The target is a DUF4595 domain-containing protein from Hymenobacter.

Target sequence: MNRRLYLLAIYAAAHVFLFACSKDDNPEPPVEQVIPLQVGNRWQYRVYLYERNGTMYDSSGIYTRTVLRDTTINKSTWYILNDRTIVRNTSRGYAYYNVAGNLDVLLYPSATSGNIGYNYVYPTYTLWVLTTPDAELKPIPDSRQKLTGRQYKLEYQYNYTSPASLQIQRRQEWVVPAVGMARADLFYRDTDLLQRRLELETYTLK

Starting minibinder: SEQIKQQAEILKLLLDAADFDDDFFDADDDDDDNNGFFPFDYGDPDSPDGQLKKMLRFLKENGGDPEALIKYLS

Co-folded model of the target and the binder:
Amino acid sequence: MNRRLYLLAIYAAAHVFLFACSKDDNPEPPVEQVIPLQVGNRWQYRVYLYERNGTMYDSSGIYTRTVLRDTTINKSTWYILNDRTIVRNTSRGYAYYNVAGNLDVLLYPSATSGNIGYNYVYPTYTLWVLTTPDAELKPIPDSRQKLTGRQYKLEYQYNYTSPASLQIQRRQEWVVPAVGMARADLFYRDTDLLQRRLELETYTLK
Amino acid sequence: SEQIKQQAEILKLLLDAADFDDDFFDADDDDDDNNGFFPFDYGDPDSPDGQLKKMLRFLKENGGDPEALIKYLS
Repeated sequence: MNRRLYLLAIYAAAHVFLFACSKDDNPEPPVEQVIPLQVGNRWQYRVYLYERNGTMYDSSGIYTRTVLRDTTINKSTWYILNDRTIVRNTSRGYAYYNVAGNLDVLLYPSATSGNIGYNYVYPTYTLWVLTTPDAELKPIPDSRQKLTGRQYKLEYQYNYTSPASLQIQRRQEWVVPAVGMARADLFYRDTDLLQRRLELETYTLK
Repeated sequence: SEQIKQQAEILKLLLDAADFDDDFFDADDDDDDNNGFFPFDYGDPDSPDGQLKKMLRFLKENGGDPEALIKYLS
């Protein structure tokens, strides 16, 4: 079977289930700018890598995120980032455009949207992603910049079918109003042990 | 289909707008997995991101021509 012929068909079979804890029939609220998006906006992060025993073994990495341009997809303005993502702020939160599935995926739900969850069905596993925003802004723990942001708790459930098994990988991320993403933590699968931290060092907003 | 055409045109916009060097196309999972925003991993060929990476490589190798990608996917 030709791998090139199956790419879009596999994605088209992907299923997304949204969980909304609090939705309202009232008029749509103004669009919250969860991540400030304007061409030229730039964020620079220090990358920290940890062994399972808690030892940090690398802090030399730098990751830069830049808004390169805007474009129109399905009658909405989207932004293309240098990390190859296509993003926008929506009335329900900050979304990523899944090109293969032709659908919006909420990455950071607005505080009023509540929890979200969705499934992706792949040839060898189903991935369920659950994202829970904190209701209130809180100081980012041990932040040298003393930033205050909204914490998002993410849970990635990898549900394998042959043989059947479940692996859960946790993430937590902080988004600071008028600034953007300030910290992203990835944990080793099936643990609470930190594997990788992105920590915002500098940023420029146009 | 119309969906395939839109996907090919969006992938061309990505290729034109973002830097896709040989390191991106040849990188392992660990090298590509630095986004807090993605549930997927470009290095996993079974993932949506891995499949997208293959389509981007094809498009780059064919002069950025979205019609070539549409034919390939059709």

All structures and binding effects described here are predicted by computation, not measured.

## Mutant 1

What do Gly36Leu, in the binder's second helix, and Phe40Arg, in the following loop, do to the starting design?

Prediction: Together they improve binding. Leu36 only grazes target Arg171, as glycine did. Arg40 gives up phenylalanine's packing on target Tyr120, Tyr122 and Leu127 for light contact with Asp83, Arg84 and Thr85, while binder Ala18 settles against target Arg84. These contacts do not readily explain the gain. Both edits are kept, making this mutant the incumbent, the best design so far.

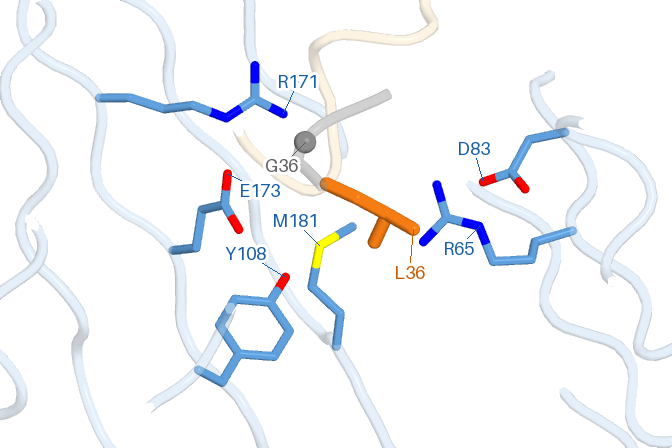
Gly36Leu, with the old residue gray, the new one orange and target residues, including Arg171 and Glu173, blue. Only one of the repeated predictions is pictured each time, with dashes for its possible hydrogen bonds; the description keeps to bonds found in a majority of the models.

## Mutant 2

How do the loop edit Asp32Ile and the second-helix edit Asn34Trp compare with the incumbent?

Prediction: Affinity is expected to stay about the same. Both old residues brushed target Arg196, and neither hydrophobic replacement finds a lasting partner. Binder Asn35 also loses a backbone hydrogen bond to target Arg171. The incumbent stays.

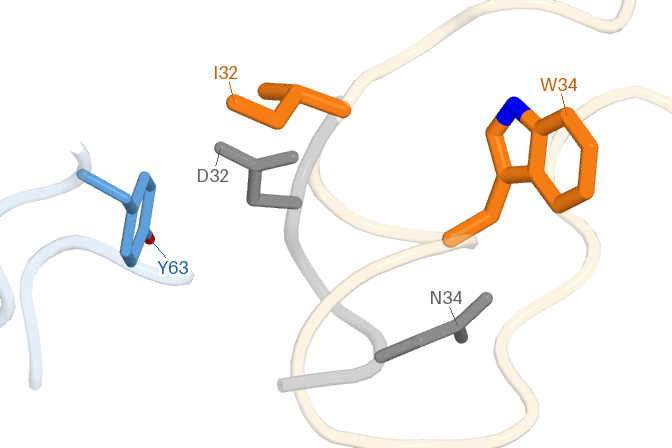
Asp32Ile and Asn34Trp near target Tyr63, with the old binder overlaid on the new pose.

## Mutant 3

What follows from Leu13Ile, in the first helix, with Asp44Asn, in a loop?

Prediction: The mutant binds more tightly in the model. Ile13 lightly touches target Arg69, Thr71 and Ile80, just as leucine did. Asn44 sheds a negative charge and still skims target Pro123, though no longer Tyr122. Binder Gln6 loses hydrogen bonds to target Tyr97 and Asn102, so the contacts leave the improvement unexplained. Both edits join the incumbent.

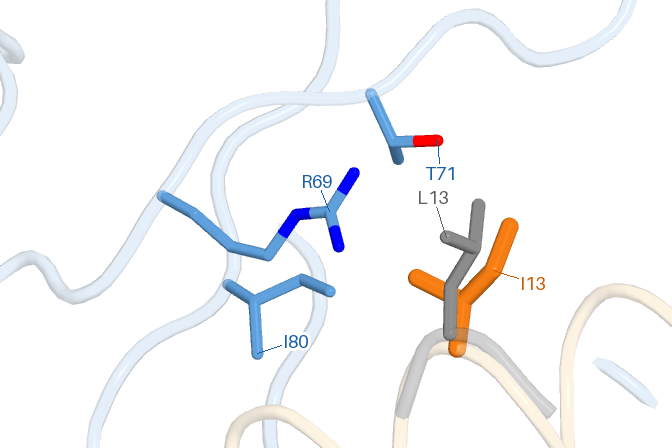
Leu13Ile beside target Arg69, Thr71 and Ile80.

## Mutant 4

What happens with Asp19Leu and Phe20Tyr, neighbours in the loop after the first helix?

Prediction: The modelled interface deteriorates sharply. Asp19 made a backbone hydrogen bond to target Arg84, and Phe20 packed against the same arginine. Neither replacement holds a contact, and binder Ala17 and Leu52 lose their packing too. The loop's hold on Arg84 seems important, though either edit could have broken it. Both are dropped.

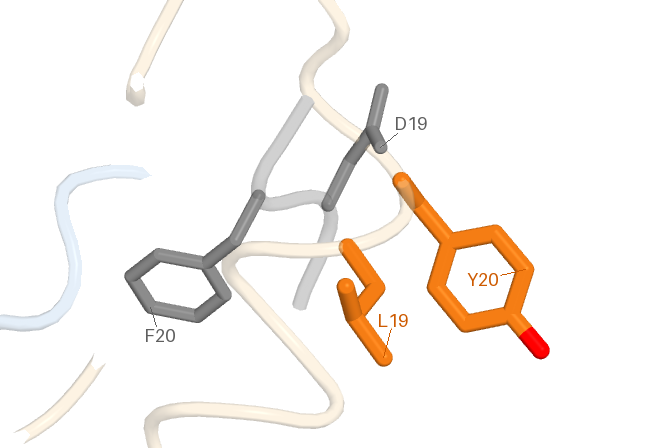
Asp19Leu and Phe20Tyr, with the old binder overlaid on the new pose and no target residue near enough to draw.

## Mutant 5

How does the binder fare with Leu14Met, in the first helix, and Asp49Val, in the third?

Prediction: The pair is expected to reduce affinity greatly. Leu14 lay against target Arg84 and Ile86, whereas Met14 keeps only Ile86. Position 49 has no stable contact in either form. The binder shifts, and its Ala18 also leaves target Arg84. Branched leucine may fit better than flexible methionine, but an indirect effect of Val49 remains possible. The incumbent stands.

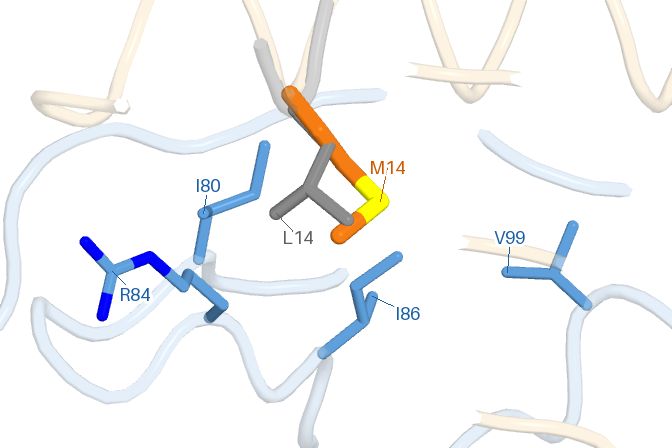
Leu14Met among target Ile80, Arg84, Ile86 and Val99.

## Mutant 6

What is the effect of Leu11Asn and Leu36Ala, in the first and second helices?

Prediction: This mutant is far less likely to bind, by the model. Polar Asn11 loses leucine's packing on target Val99. In the incumbent, Leu36 now rests on target Tyr63, Arg196 and Leu198, with a backbone hydrogen bond to Arg171; little Ala36 scarcely reaches the first three and lacks that bond. Thinning two hydrophobic contacts at once probably accounts for the decline. Neither edit is kept.

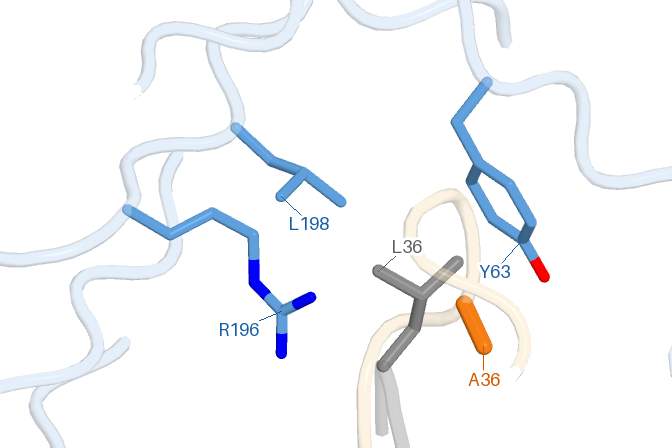
Leu36Ala facing target Tyr63, Arg196 and Leu198.

## Mutant 7

What comes of Ala17Ser, in the first helix, with the loop edit Asp46Lys?

Prediction: These edits impair binding. Ser17 preserves alanine's packing on target Arg69 and Ile80, while Lys46 reverses a charge and loosens the contact with target Pro123. Binder Gln6 regains its bonds to target Tyr97 and Asn102, so the contacts offer only a partial explanation. The incumbent is unchanged.

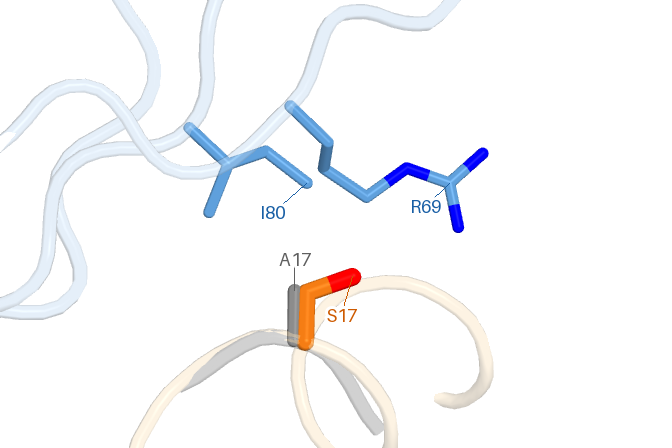
Ala17Ser next to target Arg69 and Ile80.

## Mutant 8

How do two loop edits, Phe20Ser and Asp46Gln, affect the design?

Prediction: It binds more weakly in the model. Ser20 loses the ring's contact with target Arg84, and Gln46 packs on target Tyr122 instead of Pro123. Binder Ala17 and Asp19 also lose their holds. Both replacements of Phe20 have now come with lost Arg84 contact, which suggests that phenylalanine steadies this loop, although losing Asp46 may also contribute. Both edits are set aside.

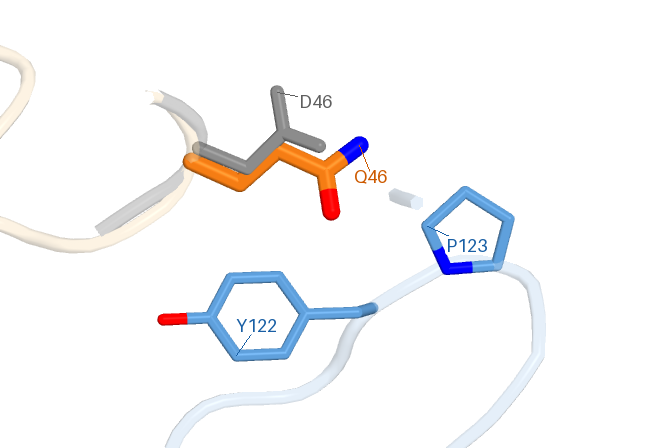
Asp46Gln by target Tyr122 and Pro123, with the old binder overlaid on the new pose.

## Mutant 9

What about Ala17Asp in the first helix, Asn34Asp in the second and Pro39Gly in a loop?

Prediction: The trio is expected to enhance affinity. Asp17 trades packing on target Arg69 and Ile80 for a salt bridge with Arg69. Asp34 loses a faint touch on target Arg84, and Gly39 gives up proline's packing on target Leu127 and Tyr156. The binder shifts, bringing its Gln6 against target Ile73 and Asn74, and its Ile13 against Ile80. The charge pair is a plausible cause, but no edit is tested alone. All three enter the incumbent.

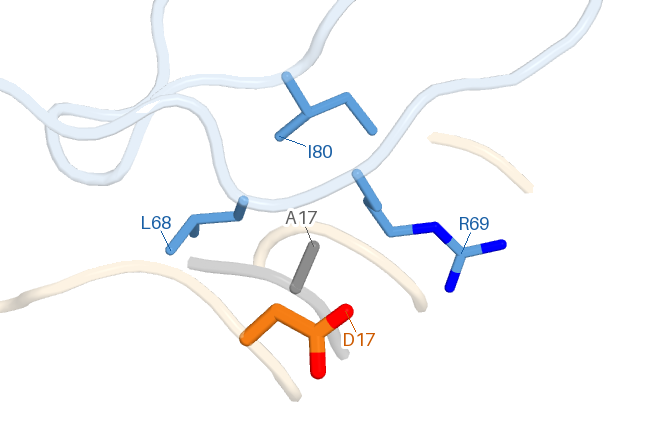
Ala17Asp beside target Leu68, Arg69 and Ile80.

## Mutant 10

What do Ala18Ile, just past the first helix, and Phe37Gly, in the second, bring?

Prediction: They severely impair binding. Ile18 keeps alanine's contact with target Arg84 and adds Asn82, but binder Asp19 loses its hydrogen bonds to Asn82, and binder Leu14 leaves Arg84. Gly37 has no side chain to replace the ring that lay on target Tyr63 and Leu198, and may also loosen the helix. Either crowding at 18 or the gap at 37 could be responsible. The incumbent remains.

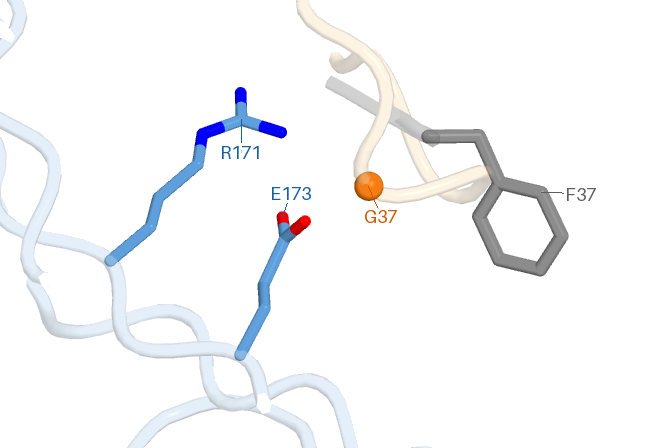
Phe37Gly near target Arg171 and Glu173, with the old binder overlaid on the new pose.

## Mutant 11

Where do Ile10Met, in the first helix, and the loop edit Phe38Ile lead?

Prediction: The modelled interface deteriorates. Met10 retains target Ile73 and Val99 but loses Tyr97. Phe38 packed on target Arg65, whereas Ile38 lies against a patch including Leu107, Tyr108 and Leu154. The binder shifts, and its Gln6 and Ile13 lose contacts, so the new packing may come at the first helix's expense. Neither edit is retained.

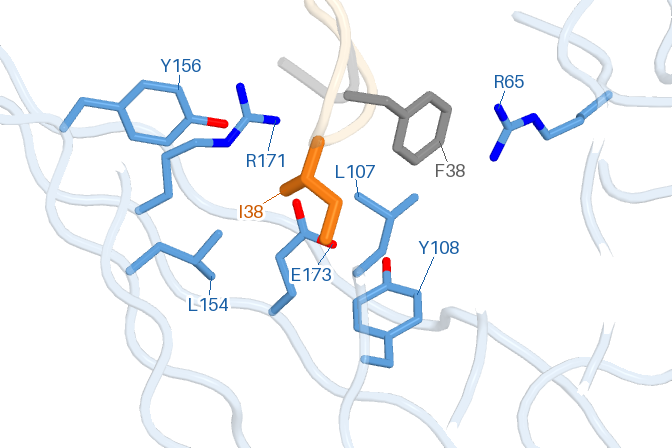
Phe38Ile among target Arg65, Leu107, Tyr108 and Leu154.

## Mutant 12

What results from Asp32Glu, in a loop, and Glu67Asp, in the fourth helix?

Prediction: Modelled binding is essentially unchanged. Both edits preserve charge, and neither position holds the target before or after. Binder Asn35 gains a backbone hydrogen bond to target Arg196, with no evident benefit. The incumbent stays.

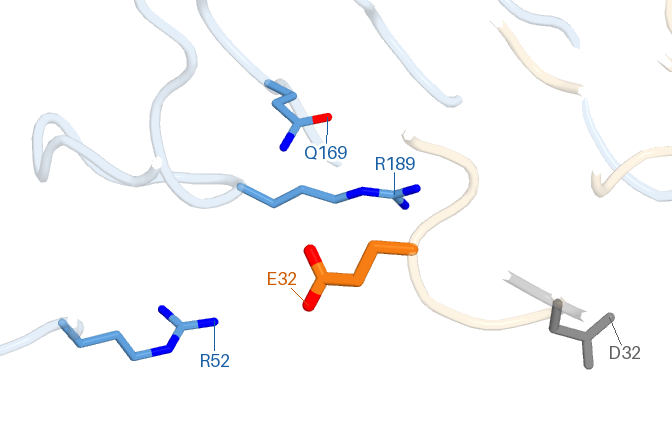
Asp32Glu with target Arg52, Gln169 and Arg189, and the old binder overlaid on the new pose.

## Mutant 13

How does the model respond to Ile10Phe, in the first helix, with Ser47Val, in a loop?

Prediction: Binding becomes much less likely. Ile10 nestled among target Ile73, Tyr97 and Val99, and Ser47 lay against target Tyr122. The mutant cannot be placed reliably, so its contacts are unknown. Taken with the methionine result, this hints that isoleucine's shape suits position 10, though Val47 could be the cause. Both edits are discarded.

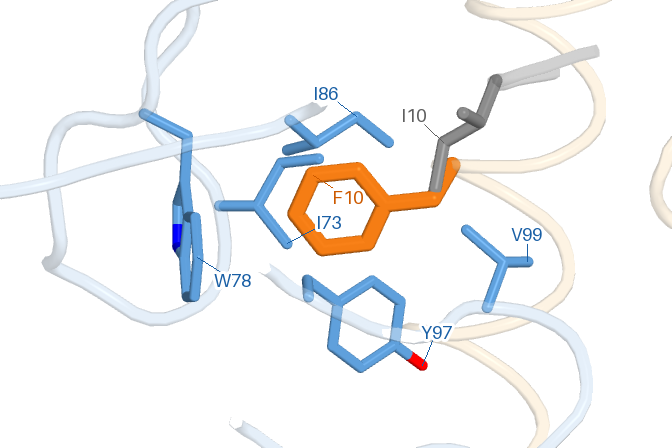
Ile10Phe with target Ile73, Trp78, Ile86, Tyr97 and Val99.

## Mutant 14

What changes with Gln6His and Phe37Glu, in the first and second helices?

Prediction: Expected affinity falls. Gln6 packed on target Ile73 and hydrogen-bonded to Asn74, Tyr97 and Asn102; His6 keeps none of this. Glu37 exchanges packing on target Tyr63 and Leu198 for a salt bridge with Arg65, which apparently cannot offset the combined losses. The incumbent holds.

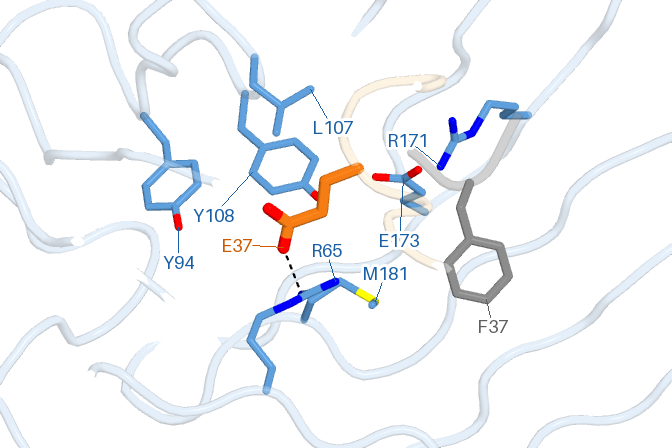
Phe37Glu near target Arg65, Tyr94 and Met181, with the old binder overlaid on the new pose.

## Mutant 15

What do the loop edit Asp21Pro and the second-helix edit Asn35Ser do?

Prediction: The mutant is more likely to bind, by the model. Neither old residue had a lasting contact. Pro21 now brushes target Arg84, and Ser35 makes a backbone hydrogen bond to target Arg171, while binder Leu36 loses one to Arg196. Proline may stiffen the loop beside Arg84, but the two effects cannot be separated. Both edits are kept.

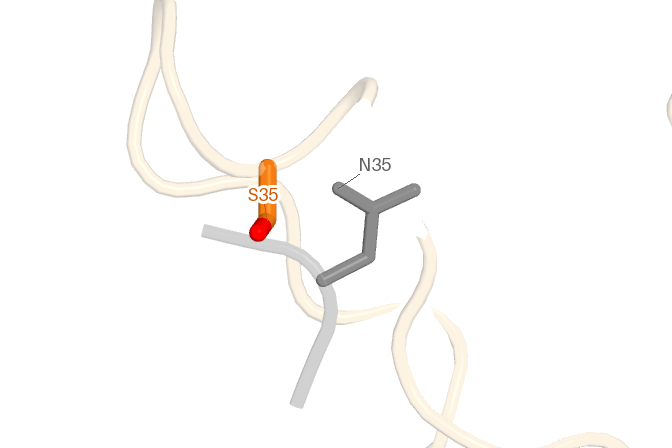
Asn35Ser, with no target residue near enough to draw.

## What the predictions favor

Mutant 15 is the best design overall, predicted to bind far more tightly than the start and with a confidently modelled interface. It carries Leu13Ile, Ala17Asp, Asp21Pro, Asn34Asp, Asn35Ser, Gly36Leu, Pro39Gly, Phe40Arg and Asp44Asn.

Final sequence: SEQIKQQAEILKILLDDADFPDDFFDADDDDDDDSLFFGRDYGNPDSPDGQLKKMLRFLKENGGDPEALIKYLS

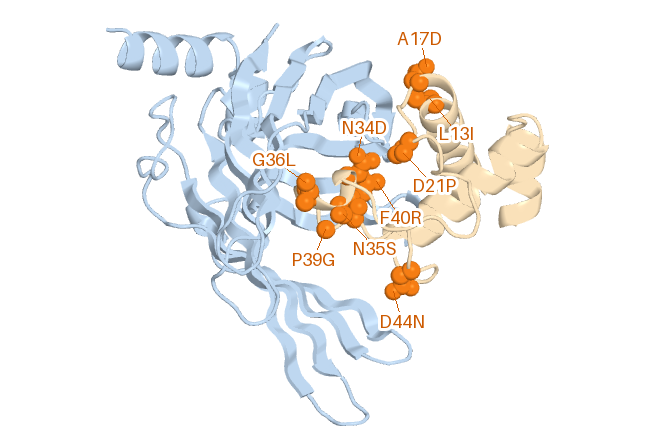
The final complex, with the target pale blue, the binder pale orange and side chains that differ from the start as orange spheres.

Since edits always came in groups, preferences at single positions are inferences. Along the binder's first helix, the predictions favor glutamine at 6 to hydrogen-bond with target Asn74, branched hydrophobic residues at 10, 13 and 14 against target Ile73, Val99, Ile80 and Ile86, and aspartate at 17 opposite target Arg69.

Target Arg84 is a hub, contacted by binder Leu14, Ala18, Asp19 and Phe20, and in the final model by a salt bridge from Asp34. The second helix adds another bridge, from binder Asp33 to target Arg196, and does best with bulky hydrophobic residues at 36 and 37 over target Tyr63 and Leu198. Binder position 32 appears tolerant.

The predictions argue against shrinking those hydrophobic side chains, replacing Ile10, Phe20 or Asp46, and giving up established packing and hydrogen bonds for a single new salt bridge.